# Designing a nanobody against a Mesorhizobium toxin–antitoxin protein

The target is the cytotoxic translational repressor of a toxin–antitoxin stability system from Mesorhizobium ephedrae.

Target sequence: MKEIAYSKAALKALMRMPANTAALIRSKIEQYAREPETLANNVKTLAGMDGVLRLRVGDWRVVFTETGDVVAIIRVAPRGGAYE

Starting nanobody binder, numbered sequentially: QVQLVESGGGSVQAGGSLRLSCAASGSISSFFSVGWFRQAPGKEREGVAALIIRLGWTYYANSVKGRFTVSLDNAKNTVYLQMNSLKPEDTALYYCAATTEIGTIFLSPSSYDYWGQGTQVTVSA

The predicted pose of the binder on its target:
């Protein structure tokens, strides 16, 4: 399982949402870090941003990068807000 | 001035259990994170477990997953580390640490501003 690092912005967003929503997002991030193929349909590369990916979790988007053994969580935002 | 005081250390045989306590002089719920660290002679201080207070999230070093559990009792203003299935390699001075600032690496000693004096845990073969 790859290491997961959260940015301060991502953590602030997680603290502002309902606890059950934050827990679901955490579980999906960990699922990706462990078994990325199980979430392949939920992951896309962001256009014009080489190396930047987004993971879809319900109405939420997790913007992240992935280098070697690390999944770096950049932003967590509602649909339409993460990269606009 | 935040002060952290650990207690509950001692000697046990391998396979035994201990519960460490970390009491804070101020409100423990005001911290972003509370962590448990340990240091064996001749080794660097390493992260064992952390609790992100406002998220309720827990993190564990791989070496202790499934054996150690961190928890919070707000009414007693205390964080606990339940240590089960103890091994001789768990022998170390255990520290409680806390920070009020949002950190990004929860098991790194550098993320923590306030430290207790430590409580010794010794596990015999």
């Amino acid at each position: 399982m790859k290491e997961i690092a959260y940015s301060k912005a991502a953590l602030k967003a997680l603290m502002r949402m309902p606890a059950n929503t934050a827990a679901l997002i955490r579980s999906k991030i960990e699922q990706y870090a462990r078994e990325p193929e199980t979430l392949a349909n939920n992951v896309k590369t962001l256009a014009g941003m080489d190396g930047v990916l987004r993971l879809r979790v319900g109405d939420w988007r997790v913007v992240f990068t992935e280098t070697g053994d690390v999944v770096a969580i950049i932003r967590v935002a509602p649909r339409g807000g993460a990269y606009e | 001035q935040v002060q952290l005081v650990e207690s509950g250390g001692g000697s046990v045989q391998a396979g035994g259990s201990l519960r460490l306590s970390c009491a804070a002089s101020g409100s423990i719920s005001s911290f972003f994170s509370v962590g448990w660290f340990r240091q064996a002679p001749g080794k660097e201080r390493e992260g064992v477990a952390a609790l992100i207070i406002r998220l309720g999230w827990t993190y564990y070093a791989n070496s202790v997953k499934g054996r150690f559990t961190v928890s919070l009792d707000n009414a007693k203003n205390t964080v606990y580390l339940q240590m089960n299935s103890l091994k001789p390699e768990d022998t170390a001075l255990y520290y409680c640490a806390a920070t009020t600032e949002i950190g990004t690496i929860f098991l790194s000693p550098s993320s923590y501003d306030y430290w207790g004096q430590g409580t010794q845990v010794t596990v015999s073969a």

All structures and binding effects described here are computed, not measured.

## Along the target's strand and helix

Q: The binder's Arg54, in CDR2, rests on target Met15, and its Thr104, in CDR3, on target Tyr6 and Ser7. What does Arg54Lys with Thr104Ile do?

A: Computed binding goes down. The mutant has no reliable pose, and either mutation could be responsible. The starting design remains the current lead.

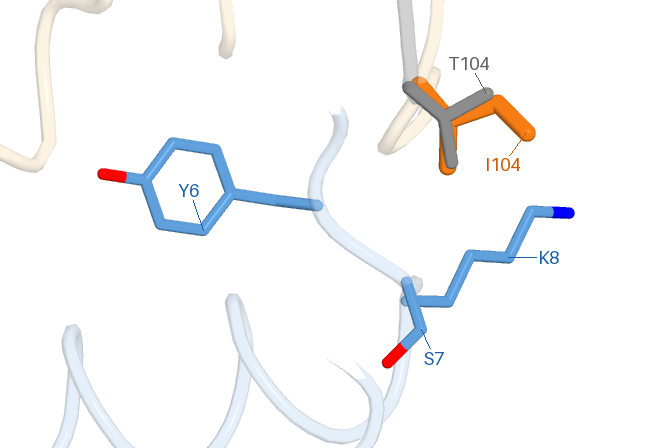
Thr104Ile near target Tyr6, Ser7 and Lys8, with the old side chain gray, the new one orange and target residues blue. Dashes in these pictures mark polar contacts in a single prediction; the description keeps to bonds found in a majority of the models.

Q: What if binder Arg54, against target Met15, changes alone, as Arg54Tyr?

A: The mutation is predicted to destabilize the complex greatly, leaving its geometry uncertain. A rigid ring may fit poorly where a flexible chain lay.

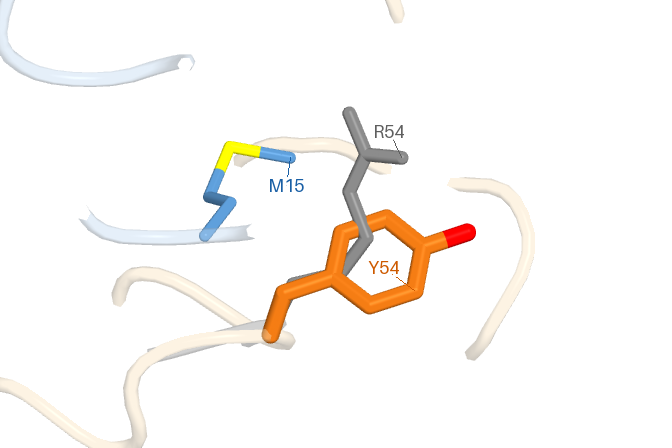
Arg54Tyr beside target Met15.

Q: Binder Ile102, in CDR3, lies against Lys8, Leu11, Lys12 and Met15 on a target helix. How does Ile102Leu fare?

A: Computed binding is essentially unchanged, and the current lead stays. Leucine, equally large and nonpolar, touches the same residues. Nearby, binder Ile105 reaches target Glu3, while binder Thr104 leaves target Tyr6 and Ser7.

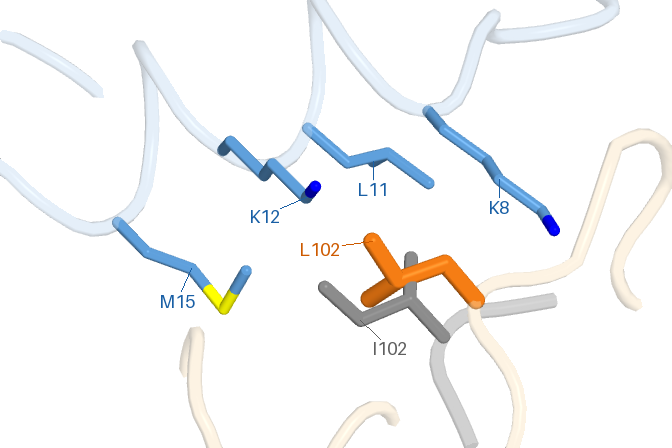
Ile102Leu with target Lys8, Leu11, Lys12 and Met15.

Q: Binder Leu55, in CDR2, covers target Leu14 and Met15. What follows from Leu55Gly?

A: Computed binding goes down sharply, and no dependable pose emerges. Removing the side chain probably uncovers this hydrophobic patch and may loosen the loop.

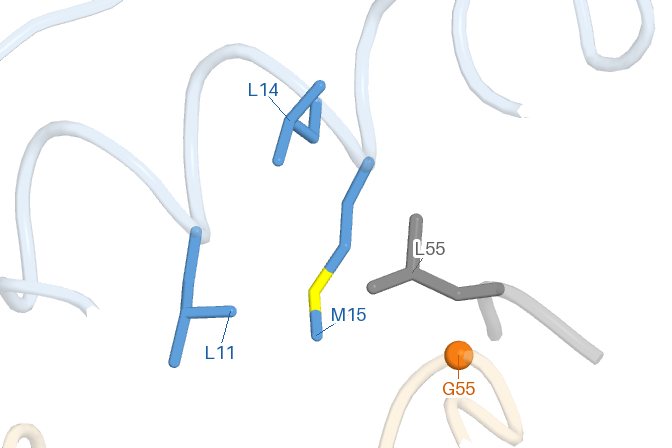
Leu55Gly near target Leu11, Leu14 and Met15.

Q: The binder's Phe32, in CDR1, contacts target Met15, and its Gly103 grazes target Leu11. What about Phe32Ala with Gly103Ala?

A: The pair is predicted to destabilize the complex severely, and the binder's placement is unclear. Losing the ring could cost packing, or the added methyl could crowd CDR3.

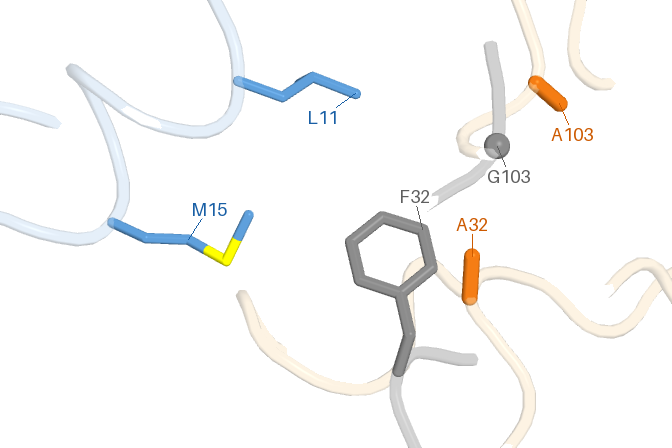
Gly103Ala and Phe32Ala near target Leu11 and Met15.

## CDR2 and its neighbours

Q: Binder Trp57 spans target Tyr6, Leu14, Ala22 and Arg26. What happens when Trp57Leu joins Arg54Tyr, at the contact with target Met15?

A: Computed binding goes far down, without a trustworthy pose. Leucine offers less surface than tryptophan, but Arg54Tyr alone already has a large effect, so the cost of Trp57Leu is unknown.

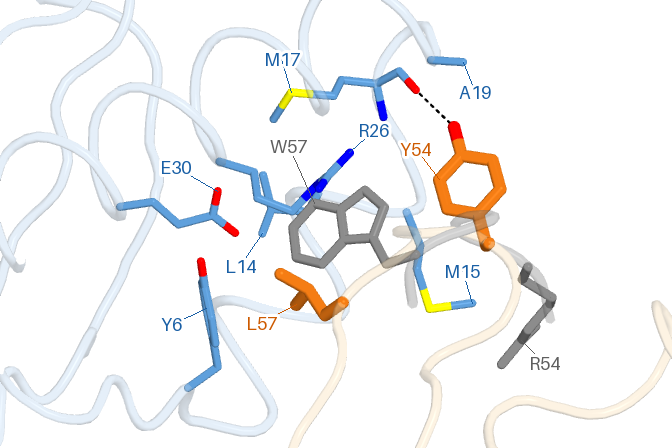
Arg54Tyr and Trp57Leu with target residues including Tyr6, Leu14, Met15 and Arg26.

Q: Binder Leu55 and Ile102 both touch target Met15, and Ile102 also meets target Lys8, Leu11 and Lys12. How does Leu55Phe with Ile102Asp compare?

A: A large destabilization is predicted, with no settled pose. Aspartate might pair with the target's lysines, but it also brings charge to a nonpolar patch. The bulkier phenylalanine could contribute too.

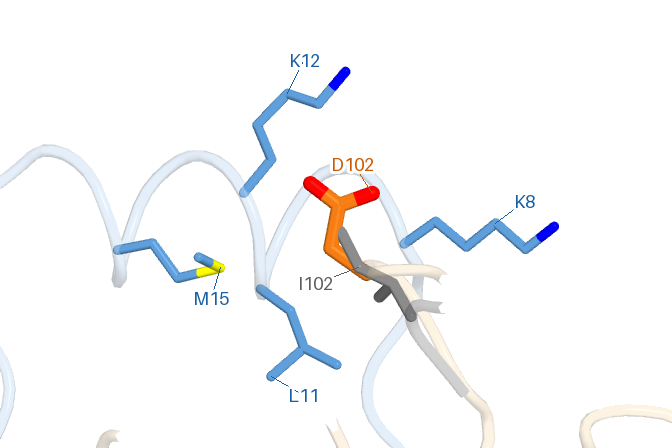
Ile102Asp facing target Lys8, Leu11, Lys12 and Met15.

Q: The binder's Phe32 sits on target Met15, and its Leu55 on target Leu14 and Met15. What do Phe32Met and Leu55Arg do together?

A: Computed binding goes down steeply, and the pose is unresolved. Arginine may be unwelcome on this greasy surface near target Arg16, though the lost ring is another candidate.

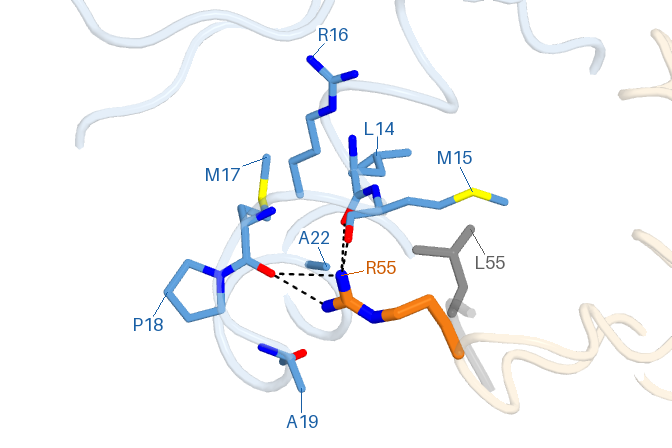
Leu55Arg beside target residues including Leu14, Met15 and Arg16.

Q: Binder Phe32 meets target Met15, while binder Phe106, in CDR3, meets target Leu11. What comes of Phe32Leu with Phe106Tyr?

A: This mutant is predicted to destabilize the complex greatly and cannot be placed reliably. Leucine may fill too little space, or tyrosine's hydroxyl may lack a partner.

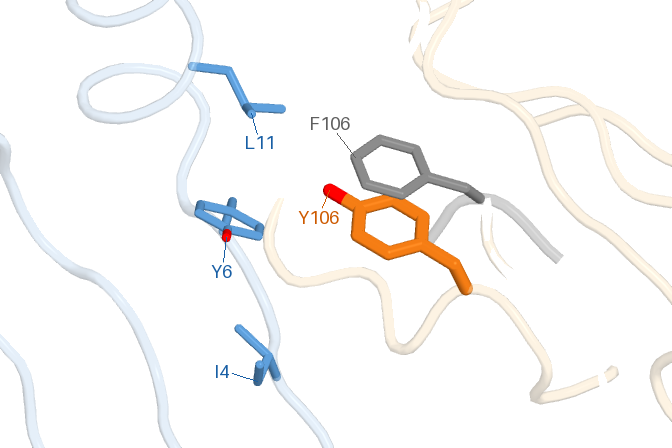
Phe106Tyr near target Ile4, Tyr6 and Leu11.

Q: How does Leu55Asn affect the binder's contact with target Leu14 and Met15?

A: Computed binding goes down a long way, with no convincing pose. Asparagine is near leucine in size but polar, which suggests, alongside the glycine result, that the position needs a nonpolar side chain.

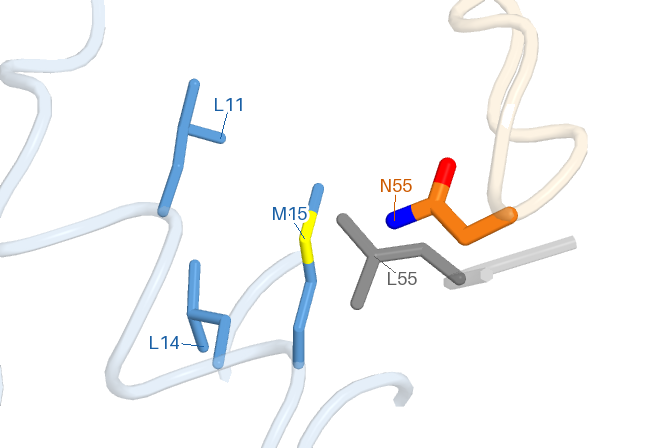
Leu55Asn near target Leu11, Leu14 and Met15.

Q: Binder Arg54 touches target Met15, and binder Thr58 forms a backbone hydrogen bond to target Arg26. What about Arg54Asp with Thr58Ser?

A: Strong destabilization is predicted, and the pose is uncertain. Aspartate may be too short to lie along the methionine. Serine keeps the backbone groups but could alter their position.

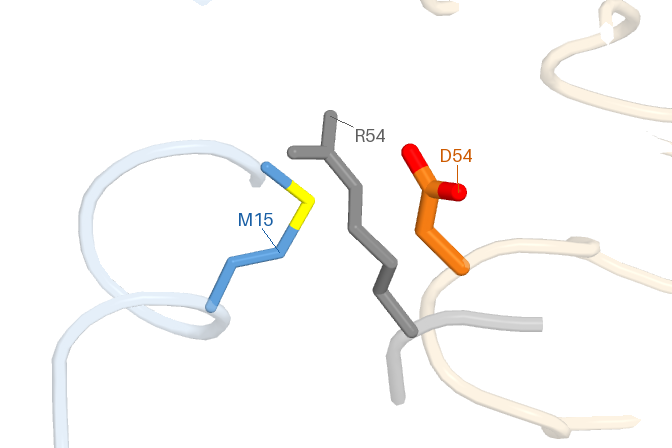
Arg54Asp beside target Met15.

Q: At those same contacts with target Met15 and Arg26, what do binder mutations Arg54Trp and Thr58Ile do?

A: Computed binding goes down, and no clear pose appears. Both add hydrophobic bulk, but there are no dependable contacts to explain the loss.

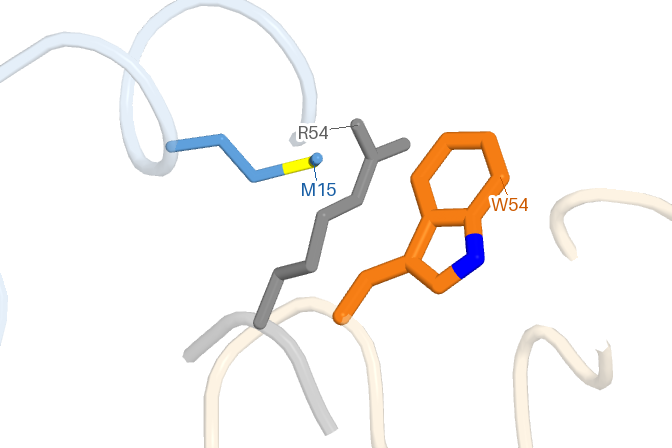
Arg54Trp beside target Met15.

## The target's strand edge and Met15

Q: Binder Thr104 lies against target Tyr6, at the end of a strand, and Ser7. What does Thr104Gly do?

A: Computed binding goes up greatly, and this mutant becomes the current lead. Gly104 forms a backbone-to-backbone hydrogen bond with target Tyr6. Binder Ile105 now rests on target Glu3 and Ala5, and binder Phe32 reaches target Leu11. Losing the side chain probably lets CDR3 settle against the strand.

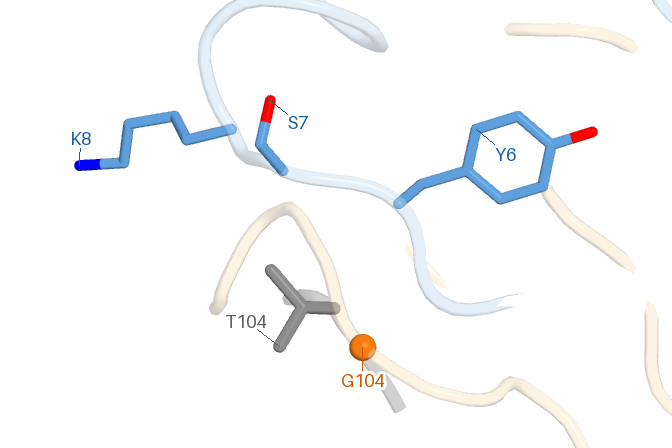
Thr104Gly beside target Tyr6, Ser7 and Lys8.

Q: Binder Arg54 still touches target Met15, while binder Thr100, in CDR3, has no consistent target contact. How does Arg54Glu with Thr100Arg fare?

A: The pair is predicted to stabilize the complex and joins Gly104 in the current lead. Glu54 keeps the Met15 contact, and Arg100 finds no regular partner on the target. Binder Leu55 loses target Leu14, and binder Ile102 loses target Lys12 and Met15. These contacts do not explain the gain. Glutamate might suit the positively charged helix, but neither mutation is tested alone.

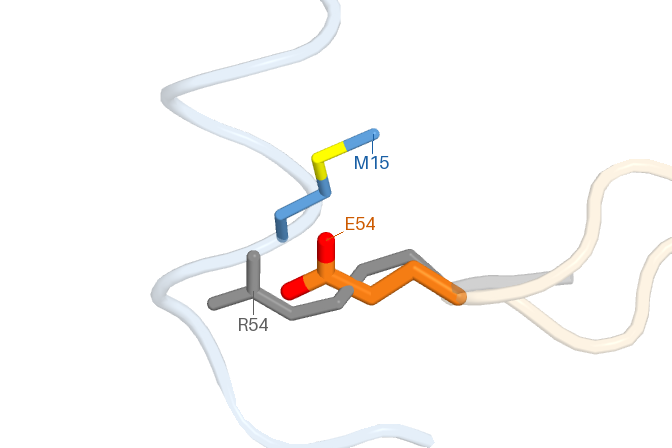
Arg54Glu beside target Met15.

Q: Binder Phe32 now covers target Leu11 and Met15. What is the effect of Phe32His?

A: Computed binding goes down. Histidine only brushes those two residues, so its smaller, more polar ring seems a poorer cover for them.

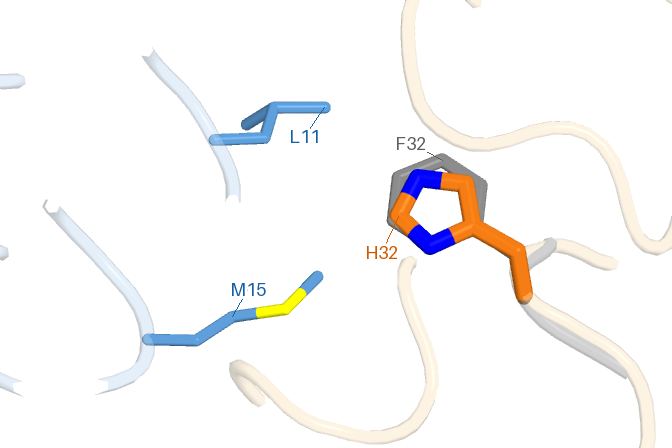
Phe32His with target Leu11 and Met15.

## Around the target's Tyr6

Q: The binder's Thr58 hydrogen-bonds to target Arg26, and its Phe106 now lies against target Tyr6 and Leu11. What about Thr58Ile with Phe106Leu?

A: A large destabilization is predicted, without a reliable pose. Leucine may not replace the aromatic packing, though Thr58Ile could also be responsible.

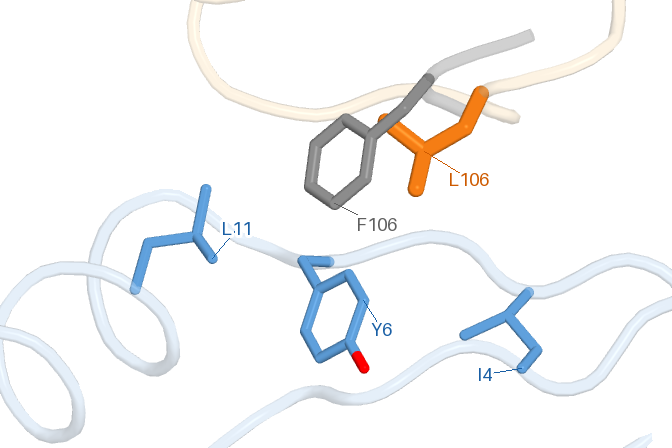
Phe106Leu near target Ile4, Tyr6 and Leu11.

Q: Binder Phe32 contacts target Leu11 and Met15, and binder Trp57 now contacts target Tyr6, Ala22 and Arg26. What follows from Phe32Met with Trp57Gln?

A: Computed binding goes down heavily, and the binder's position is uncertain. Removing two aromatic side chains likely costs packing, in unknown shares.

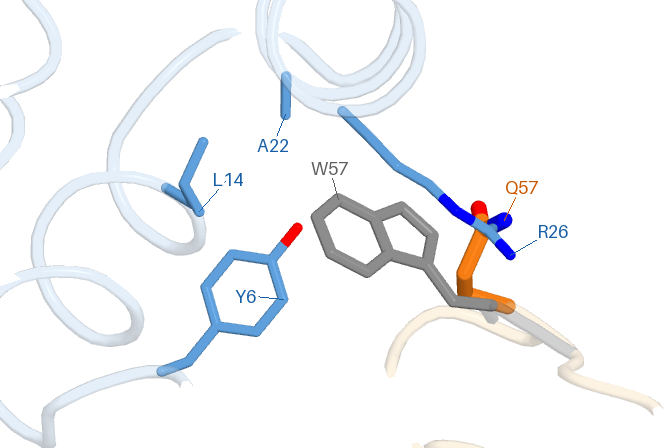
Trp57Gln, with the mutant overlaid on the earlier design's pose, near target Tyr6, Leu14, Ala22 and Arg26.

Q: Binder Ile105 rests on the target's strand at Glu3 and Ala5. How does Ile105Leu compare?

A: It is predicted to destabilize the complex greatly. Leucine touches the same residues, so the contacts give no explanation. Isoleucine's branching next to the backbone may better support an extended conformation.

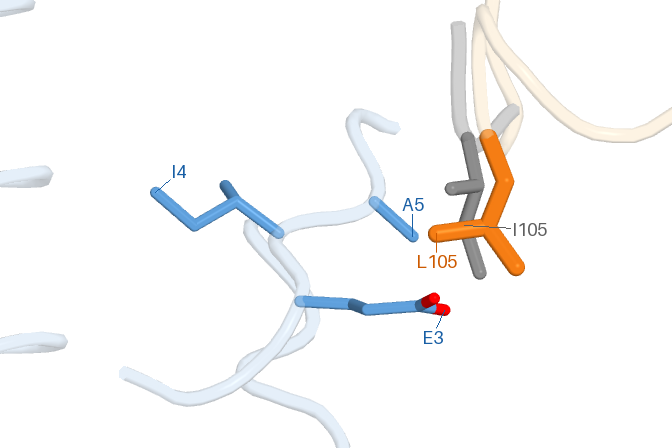
Ile105Leu against target Glu3, Ile4 and Ala5.

Q: Binder Gly104 shares a backbone hydrogen bond with target Tyr6. What does Gly104Ala do?

A: Computed binding goes down sharply, and the pose becomes unreliable. Even a methyl group may obstruct the close approach, or the loop may need backbone angles that favor glycine.

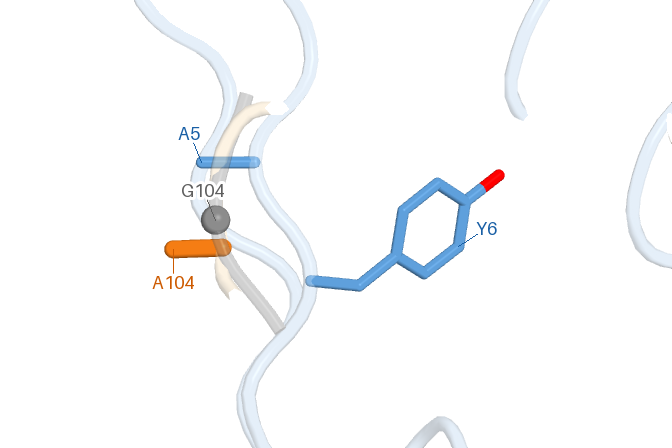
Gly104Ala beside target Ala5 and Tyr6.

## The whole interface

The best design carries Thr104Gly, Arg54Glu and Thr100Arg. Its computed binding is far above that of the start, and its interface is confidently predicted.

Final sequence: QVQLVESGGGSVQAGGSLRLSCAASGSISSFFSVGWFRQAPGKEREGVAALIIELGWTYYANSVKGRFTVSLDNAKNTVYLQMNSLKPEDTALYYCAATREIGGIFLSPSSYDYWGQGTQVTVSA

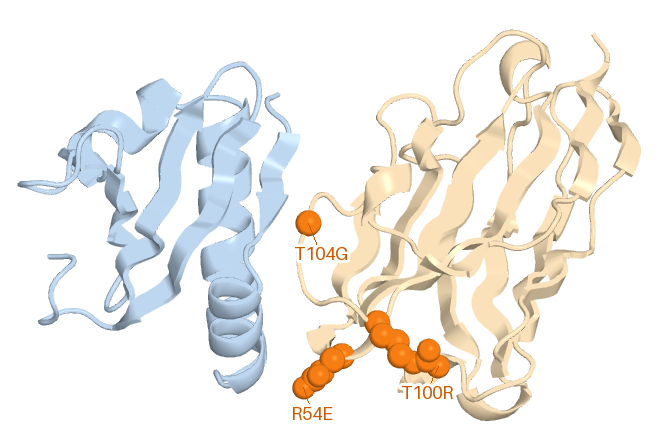
The final complex, with the target pale blue, the binder pale orange and side chains that differ from the start as orange spheres.

Along the target's strand, the predictions favor glycine at binder position 104, bonded to the backbone of target Tyr6, followed by isoleucine over target Glu3 and Ala5.

On the target's Leu11 and Met15 patch, they favor nonpolar binder residues: Phe32, Leu55 and Ile102, where leucine does about as well on the starting design. Binder Glu54 also touches Met15, but its benefit is seen only together with Arg100.

Binder Trp57 and Phe106 both meet target Tyr6, while binder Trp57, Thr58 and Tyr59 engage target Arg26. Keeping these is the cautious choice, although Tyr59 is never varied and the others change only in pairs.

In the binder, the predictions argue against a side chain at 104, leucine at 105, glycine or a polar residue at 55, histidine at 32 and tyrosine at 54.